# Side-chain requirements of a minibinder for a MarR family regulator

A leucine flanked by glutamates marked the binding site on the target, a DNA-binding MarR family transcriptional regulator from Microbacteriaceae. The starting design was a helical minibinder of 79 residues.

Target sequence: MYEKFGAAHTLNGFPAATLILMRALDSNRHRIAIQAGITGSELRAMARVAEAGSLTPKQLAESMEMTTGAVTAISTRLVKAKLMHRVDHPSDRRSLFLELTPAANQLMEELYLEFEVSLGVATKDMSEEHLRICAELIVSVAAELGSIQPPSAEPGLVA

Starting binder sequence: DRLLRMILEQRRKRRIKNRRVLRRAFRKYLEANDIGVDEDDLDALVDAYLEHKDDLSIDDLYERIAREVRRIDRKHRGQ

Predicted starting complex, target first:
């Protein structure tokens, strides 16, 4: 495939590979969302609720790094699509939980299988030991990227 | 085979019953192993999984499915 939009990449080797993976993961999520008839943000919201079992709108907003207003809009569309429902908290009348409907849970399970199969194909000839090492590397990279901080005003002497 | 076993283990984890999803998973498995398949044989493979996923052990299910895969492979090698 020929690219027509500008200068060559400024990264190579391992750093370039991480960008390639990121773009592929984004593209895959986009394709999955289209196939499900929902937006990327709606799919993200569903995934967060699936992982947690249930979340309040505030918790979902924090997880997605969005405002509660934006999450309310997303969750309202998912409720209308019968992919989420709101459940009253039995011990806190001011709280509503968001939960996936059975249809949405089934959809998420199917999407996870397809993802796992795709990764399994890509890694079919790798040993379990190599896969474990790769997974540890990916987790370490993700942890470092998630810990990026603004430049320090003064250097410390000892932690 | 790690990929095939992972697909079959879905019966315990997620209880996936959607034929279209299963067809895609098995097709990817077969393609990854350079095994050609027509649509009827692919449907037969999915049917075998759905028929037996609840009443065979994982090892027996694996062998049942692996037998079908070997049959398909032989057929498409000109057997």
């Amino acid at each position: 495939m020929y690219e027509k939009f500008g200068a060559a990449h400024t990264l190579n080797g391992f750093p370039a590979a991480t960008l390639i993976l990121m773009r592929a993961l984004d593209s895959n999520r986009h394709r999955i969302a289209i196939q499900a008839g929902i937006t990327g943000s709606e799919l993200r919201a569903m995934a967060r609720v699936a992982e947690a079992g249930s979340l309040t709108p505030k918790q979902l907003a924090e997880s997605m790094e969005m405002t509660t207003g934006a999450v309310t809009a997303i969750s309202t569309r998912l409720v209308k699509a019968k992919l989420m429902h709101r459940v009253d908290h039995p011990s806190d009348r001011r709280s509503l939980f968001l939960e996936l409907t059975p249809a949405a849970n089934q959809l998420m399970e199917e999407l996870y299988l397809e993802f796992e199969v795709s990764l399994g194909v890509a890694t079919k000839d790798m040993s379990e030991e190599h896969l474990r090492i790769c997974a540890e590397l990916i987790v370490s990279v993700a942890a470092e990227l998630g810990s990026i901080q603004p430049p320090s005003a003064e250097p410390g002497l000892v932690a | 085979d790690r990929l095939l076993r992972m697909i079959l283990e879905q019966r315990r984890k997620r209880r996936i019953k959607n034929r279209r999803v299963l067809r895609r998973a098995f097709r990817k498995y077969l393609e990854a192993n350079d095994i050609g398949v027509d649509e009827d044989d692919l449907d037969a493979l999915v049917d075998a999984y759905l028929e037996h996923k609840d009443d065979l052990s994982i090892d027996d299910l694996y062998e049942r499915i692996a037998r079908e895969v070997r049959r398909i492979d032989r057929k498409h090698r000109g057997q």

All structures and binding outcomes were computed, not measured. Every mutation was made in the binder, and each trial was compared with the running best.

## The binder's loop and its flanking helices

In trial 1, the mutations N to R at position 18 and V to M at position 21 were predicted to compromise affinity. The binder's loop residue N18 had hydrogen-bonded to target E110, which V21 in helix 2 also touched. Both replacements were longer and may have crowded that glutamate, but no reliable complex was obtained to show this.

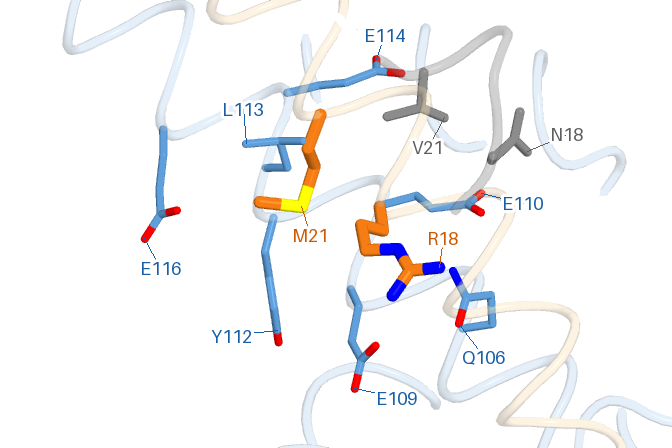
N to R at position 18 and V to M at position 21 are overlaid on the earlier pose, with old side chains gray, new ones orange, and target residues including E110, L113 and E114 blue. In every panel, a dashed line is a polar contact in that particular model; a bond that most other predictions lack is treated as absent in the text.

Trial 2 combined R to E at position 2 with R to L at position 14, and was predicted to hurt binding. In helix 1, R2 had formed a salt bridge with target E128 and hydrogen bonds to the backbone of T123, K124 and M126, while R14 had paired with target E116. The variant had no dependable placement, plausibly because it lost positive charge opposite an acidic surface.

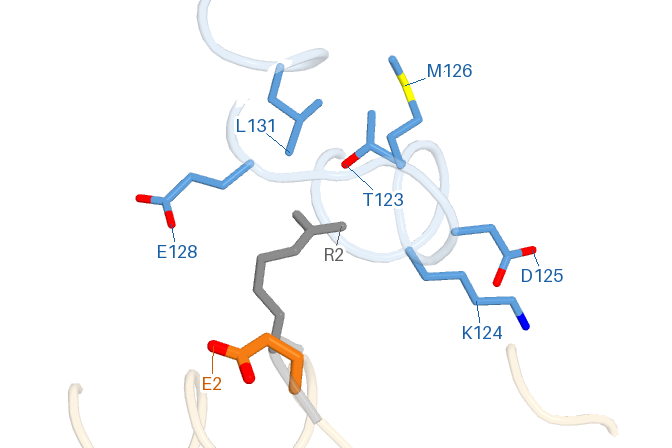
R to E at position 2 is shown near target T123, K124, M126 and E128.

The trial 3 variant, Q to R at position 10 with N to S at position 18, looked like a worse binder in the predictions. Q10 in helix 1 had rested on target L113 and hydrogen-bonded to E116. Serine may have been too short to keep the bond from N18 to target E110, but the pose was uncertain and neither mutation was isolated.

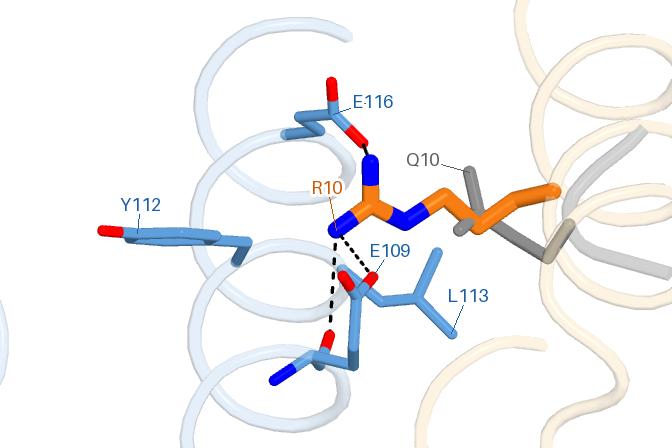
Q to R at position 10 is shown with target E109, Y112, L113 and E116.

In trial 4, Q to R at position 10 and V to H at position 21 greatly boosted predicted affinity. R10 formed a salt bridge with target E116, replacing a neutral hydrogen bond. Where valine had touched only target E110, the larger, polar H21 also reached L113 and hydrogen-bonded to E114. Nearby, binder R11 engaged target L113, R14 moved its salt bridge from target E116 to E109, and L3 left target V117. Both mutations were carried forward.

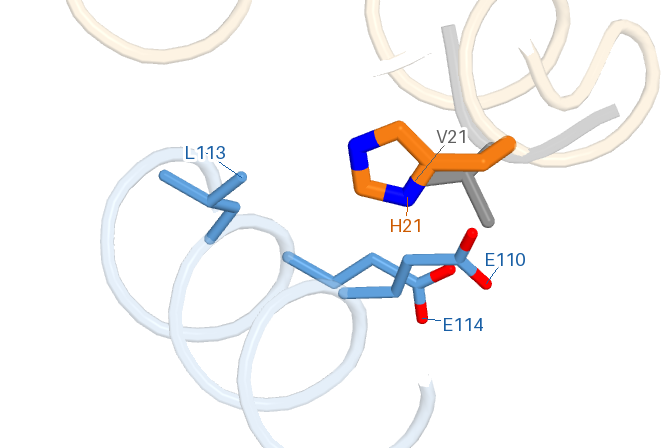
V to H at position 21 is shown with target E110, L113 and E114.

Trial 5 was a reversion, H to V at position 21, and it hurt modelled binding severely. Valine could not hydrogen-bond to target E114, and the binder no longer docked convincingly. R10 was therefore insufficient to sustain the gain without the histidine, which was retained.

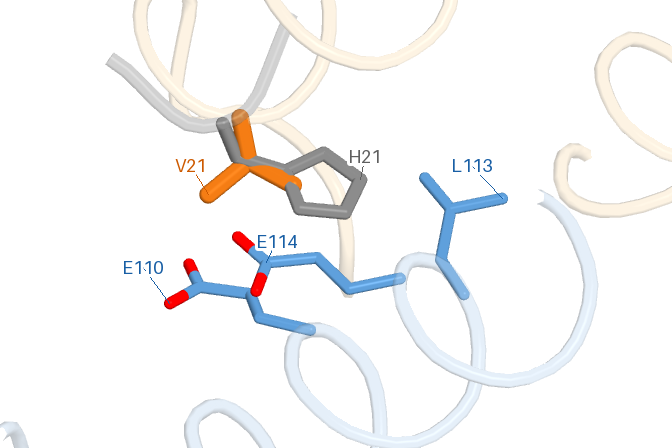
H to V at position 21 is shown with target E110, L113 and E114.

## The contact face and the helices beyond it

With R to L at position 2 and N to K at position 18, the trial 6 variant looked like a far worse binder in the predictions. No trustworthy pose emerged. Leucine could not reproduce the bonds from R2 to target E128 and the T123 backbone, and lysine, although complementary in charge to target E110, apparently did not compensate.

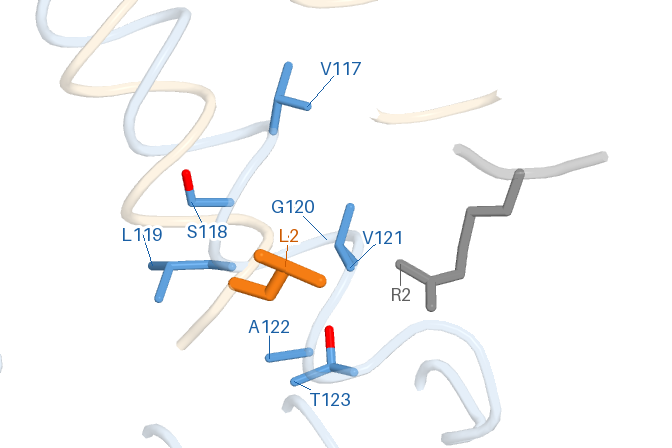
R to L at position 2 is overlaid on the earlier pose near target G120, V121 and T123.

In trial 7, A to E at position 48 sharply compromised predicted affinity. A48, in helix 3, had no persistent target contact, so contacts did not explain the loss of a defined pose. The glutamate may have disturbed the binder's own fold.

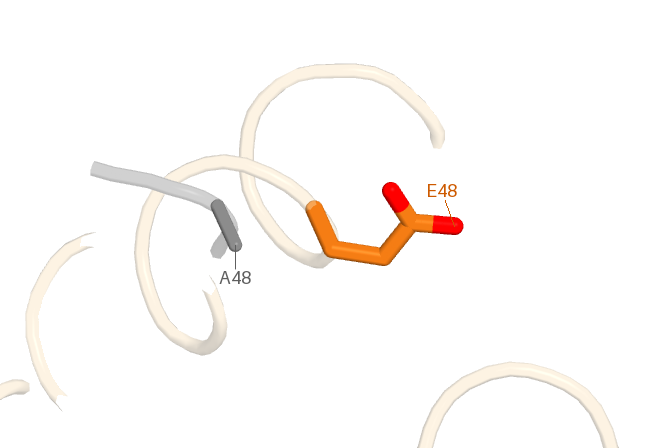
A to E at position 48 is shown, with no target residue close enough to draw.

Trial 8 paired M to L at position 6 with R to L at position 10, and hurt computed binding badly. Both helix 1 residues had met target E116, M6 through packing and R10 through a salt bridge. The complex was poorly defined, perhaps because two leucines offered that carboxylate no polar partner.

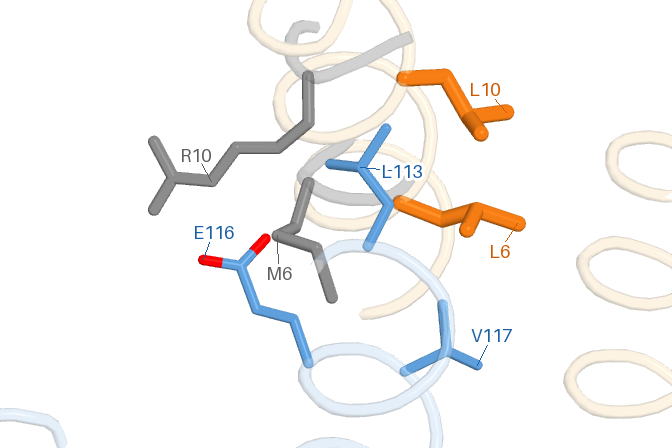
M to L at position 6 and R to L at position 10 are overlaid on the earlier pose beside target L113, E116 and V117.

The trial 9 variant, I to V at position 7 with R to H at position 24, was modelled as a far worse binder. I7 in helix 1 had lain against target V117, and R24 in helix 2 had paired with target E114. A smaller hydrophobe and a shorter, mostly neutral histidine could each have weakened a contact, but the unreliable pose left this open.

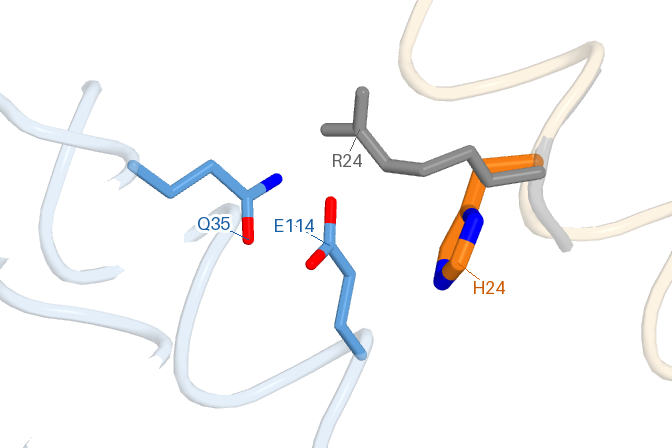
R to H at position 24 is overlaid on the earlier pose near target Q35 and E114.

In trial 10, R to G at position 2 greatly compromised predicted affinity. Glycine removed the side chain that had paired with target E128 and reached the T123 backbone, and the binder found no settled position. This single mutation suggested that R2 anchored the start of helix 1, although glycine may also have loosened the helix.

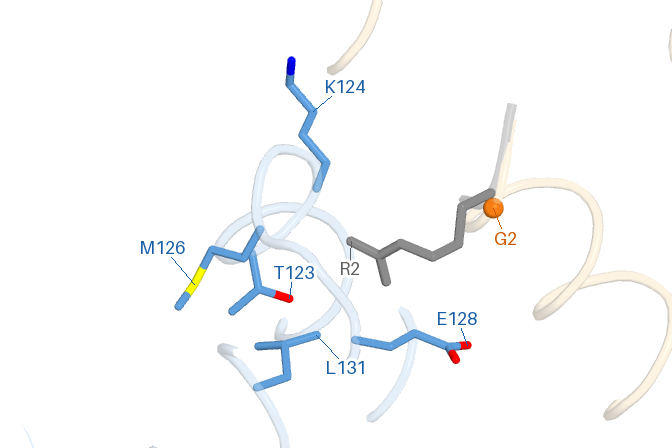
R to G at position 2 is shown with target T123, K124, M126, E128 and L131.

Trial 11 introduced R to Y at position 10, which was predicted to hurt binding severely. Tyrosine kept bulk and a hydrogen-bond donor but could not form the salt bridge to target E116. The lack of a credible complex, as in the earlier variant with leucine here, pointed to a need for positive charge.

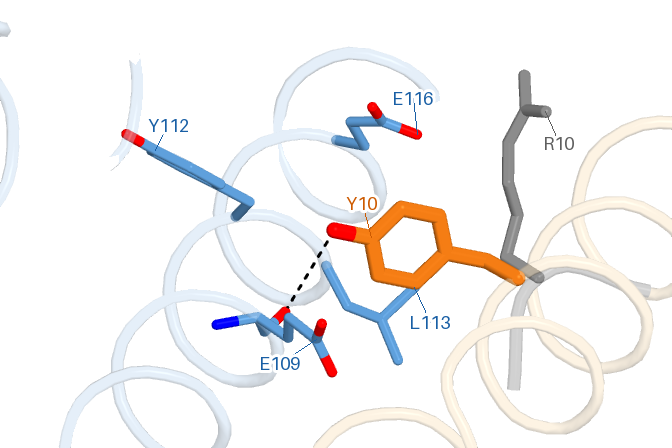
R to Y at position 10 is shown with target E109, Y112, L113 and E116.

The trial 12 variant, E to R at position 68, looked like a far worse binder in the predictions. E68 lay in helix 4 without a lasting target contact, so the interface offered no explanation for the uncertain docking. Extra positive charge was evidently not helpful everywhere.

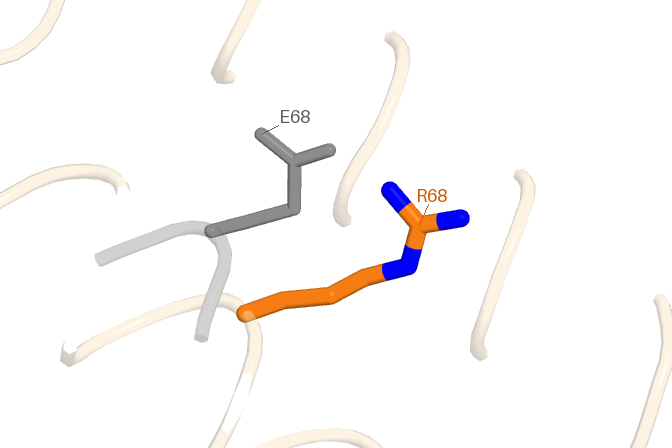
E to R at position 68 is shown, with no target residue within drawing range.

## Around target L113, V117 and V121

In trial 13, I to L at position 7 strongly compromised predicted affinity. Leucine matched the size of the isoleucine that had rested on target V117, yet gave no reliable pose. Together with the earlier valine variant, this suggested that the contact depended on isoleucine's particular shape.

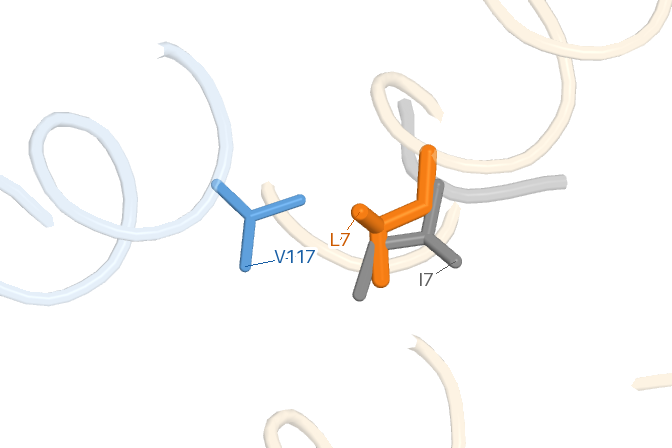
I to L at position 7 is shown beside target V117.

Trial 14 introduced R to M at position 11, which was predicted to help binding greatly. R11 in helix 1 had touched target L113 and hydrogen-bonded to its backbone. Methionine kept only the packing, and its flexible, nonpolar chain probably suited the leucine better. Binder R10 now also packed against target E116, while R14 reached target Y112 and regained its E116 salt bridge. The gain came despite binder N18 leaving target E110 and H21 leaving target L113. M11 was carried forward.

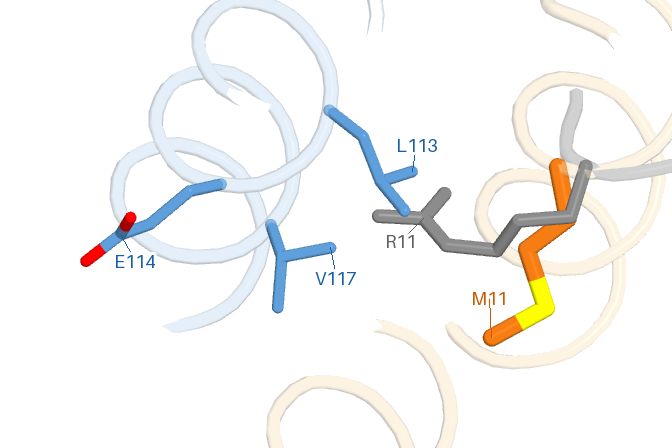
R to M at position 11 is shown with target L113, E114 and V117.

With K to E at position 17 and A to I at position 32, the trial 15 variant was modelled as a worse binder. The loop residue K17 had only grazed target Q106, and E17 made no consistent contact. In helix 2, I32 met target V121 and K124 just as alanine had. The added bulk gained no new partner and the acidic site may have repelled E17, but the contacts did not establish a cause.

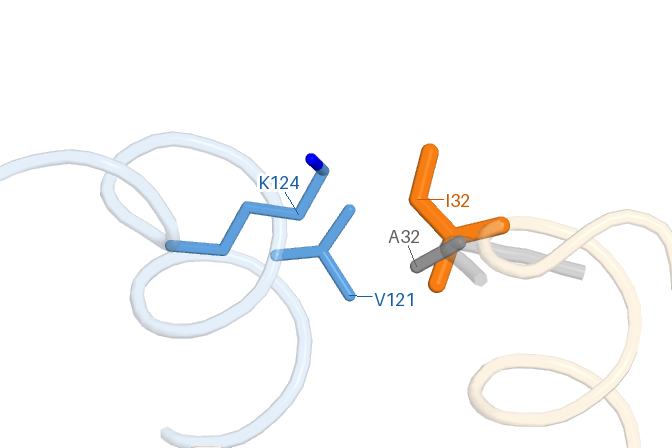
A to I at position 32 is shown with target V121 and K124.

## Along binder helices 1 and 3

In trial 16, L to H at position 3 and R to N at position 14 severely compromised predicted affinity. L3 had covered target G120, V121 and K124, while R14 had lain across target Y112 and L113 and bridged E109 and E116. Histidine was more polar than leucine, and asparagine lacked arginine's reach and charge, so either could have left the complex ill defined.

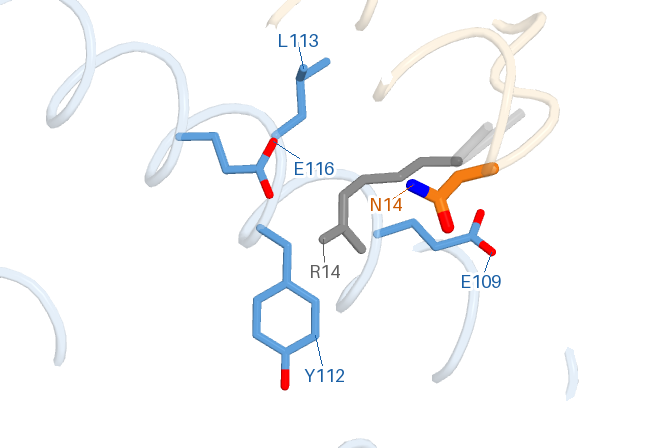
R to N at position 14 is shown with target E109, Y112, L113 and E116.

Trial 17 introduced D to E at position 40, which left computed binding about the same. Neither residue held a target contact from this helix 3 position, and the charge was conserved. The mutation was not kept.

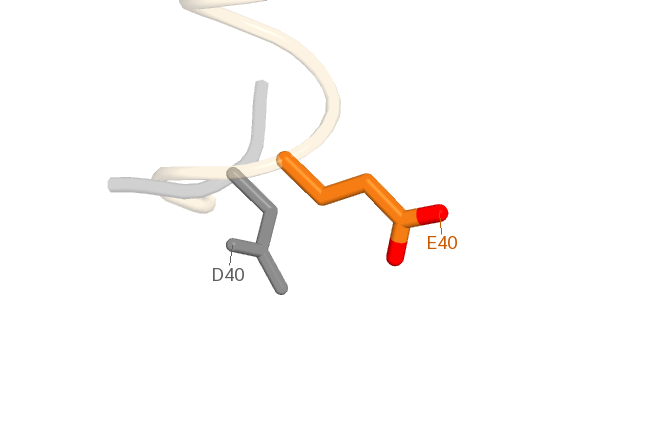
D to E at position 40 is shown, with no target residue near enough to draw.

The trial 18 variant, M to L at position 11 with R to L at position 14, looked like a far worse binder in the predictions. L11 still touched target L113, and L14 still touched target E109 and L113. However, position 14 lost its salt bridges and its contact with target Y112, and binder I16 left target E109. The missing charge was a likely cause, though neither mutation was tested alone.

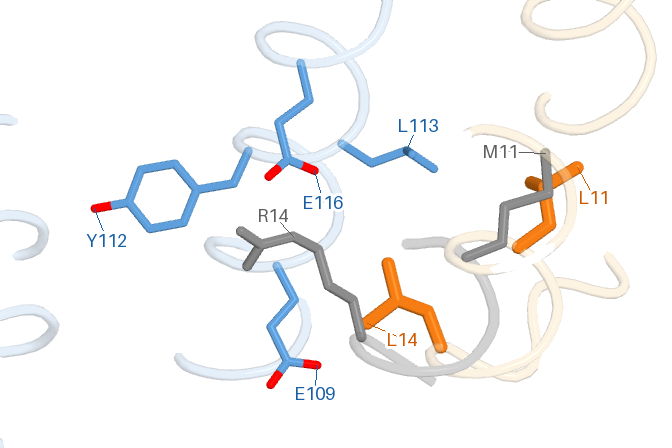
M to L at position 11 and R to L at position 14 are shown with target E109, Y112, L113 and E116.

## The whole interface

The best design came from trial 14 and was predicted to bind far better than the start. It carried Q to R at position 10, R to M at position 11 and V to H at position 21.

Final binder sequence: DRLLRMILERMRKRRIKNRRHLRRAFRKYLEANDIGVDEDDLDALVDAYLEHKDDLSIDDLYERIAREVRRIDRKHRGQ

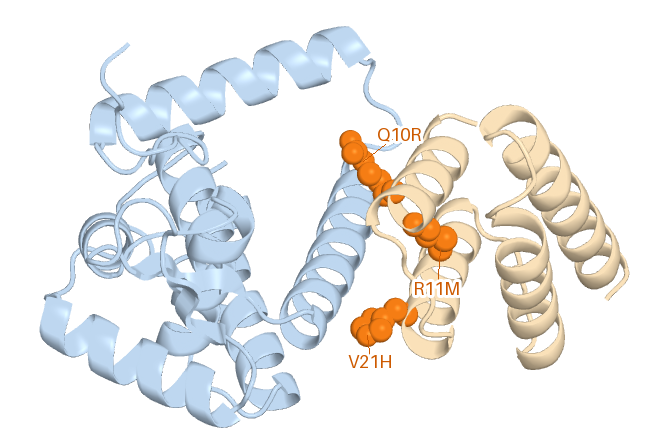
The final complex is shown with the target pale blue, the binder pale orange and the side chains that differ from the start as orange spheres.

The predictions favored nonpolar binder residues along the target's hydrophobic stripe: M11 and I16 on L113, I7 on V117, and L3 and A32 on V121. Around that stripe they favored long, positive side chains, with R10 and R14 facing target E116 and E109, and R2 beside target E128 and the backbone of T123, K124 and M126. In helix 2, K28 hydrogen-bonded to target S118, and histidine was preferred to valine at position 21, where it finally bonded to target E110.

The predictions disfavored variants that removed the arginines at positions 2, 10 or 14, reshaped I7, or altered charge at the non-contacting positions 48 and 68. Overall, they favored arginine where it met a target carboxylate and a well-fitted nonpolar side chain where the partner was leucine or valine.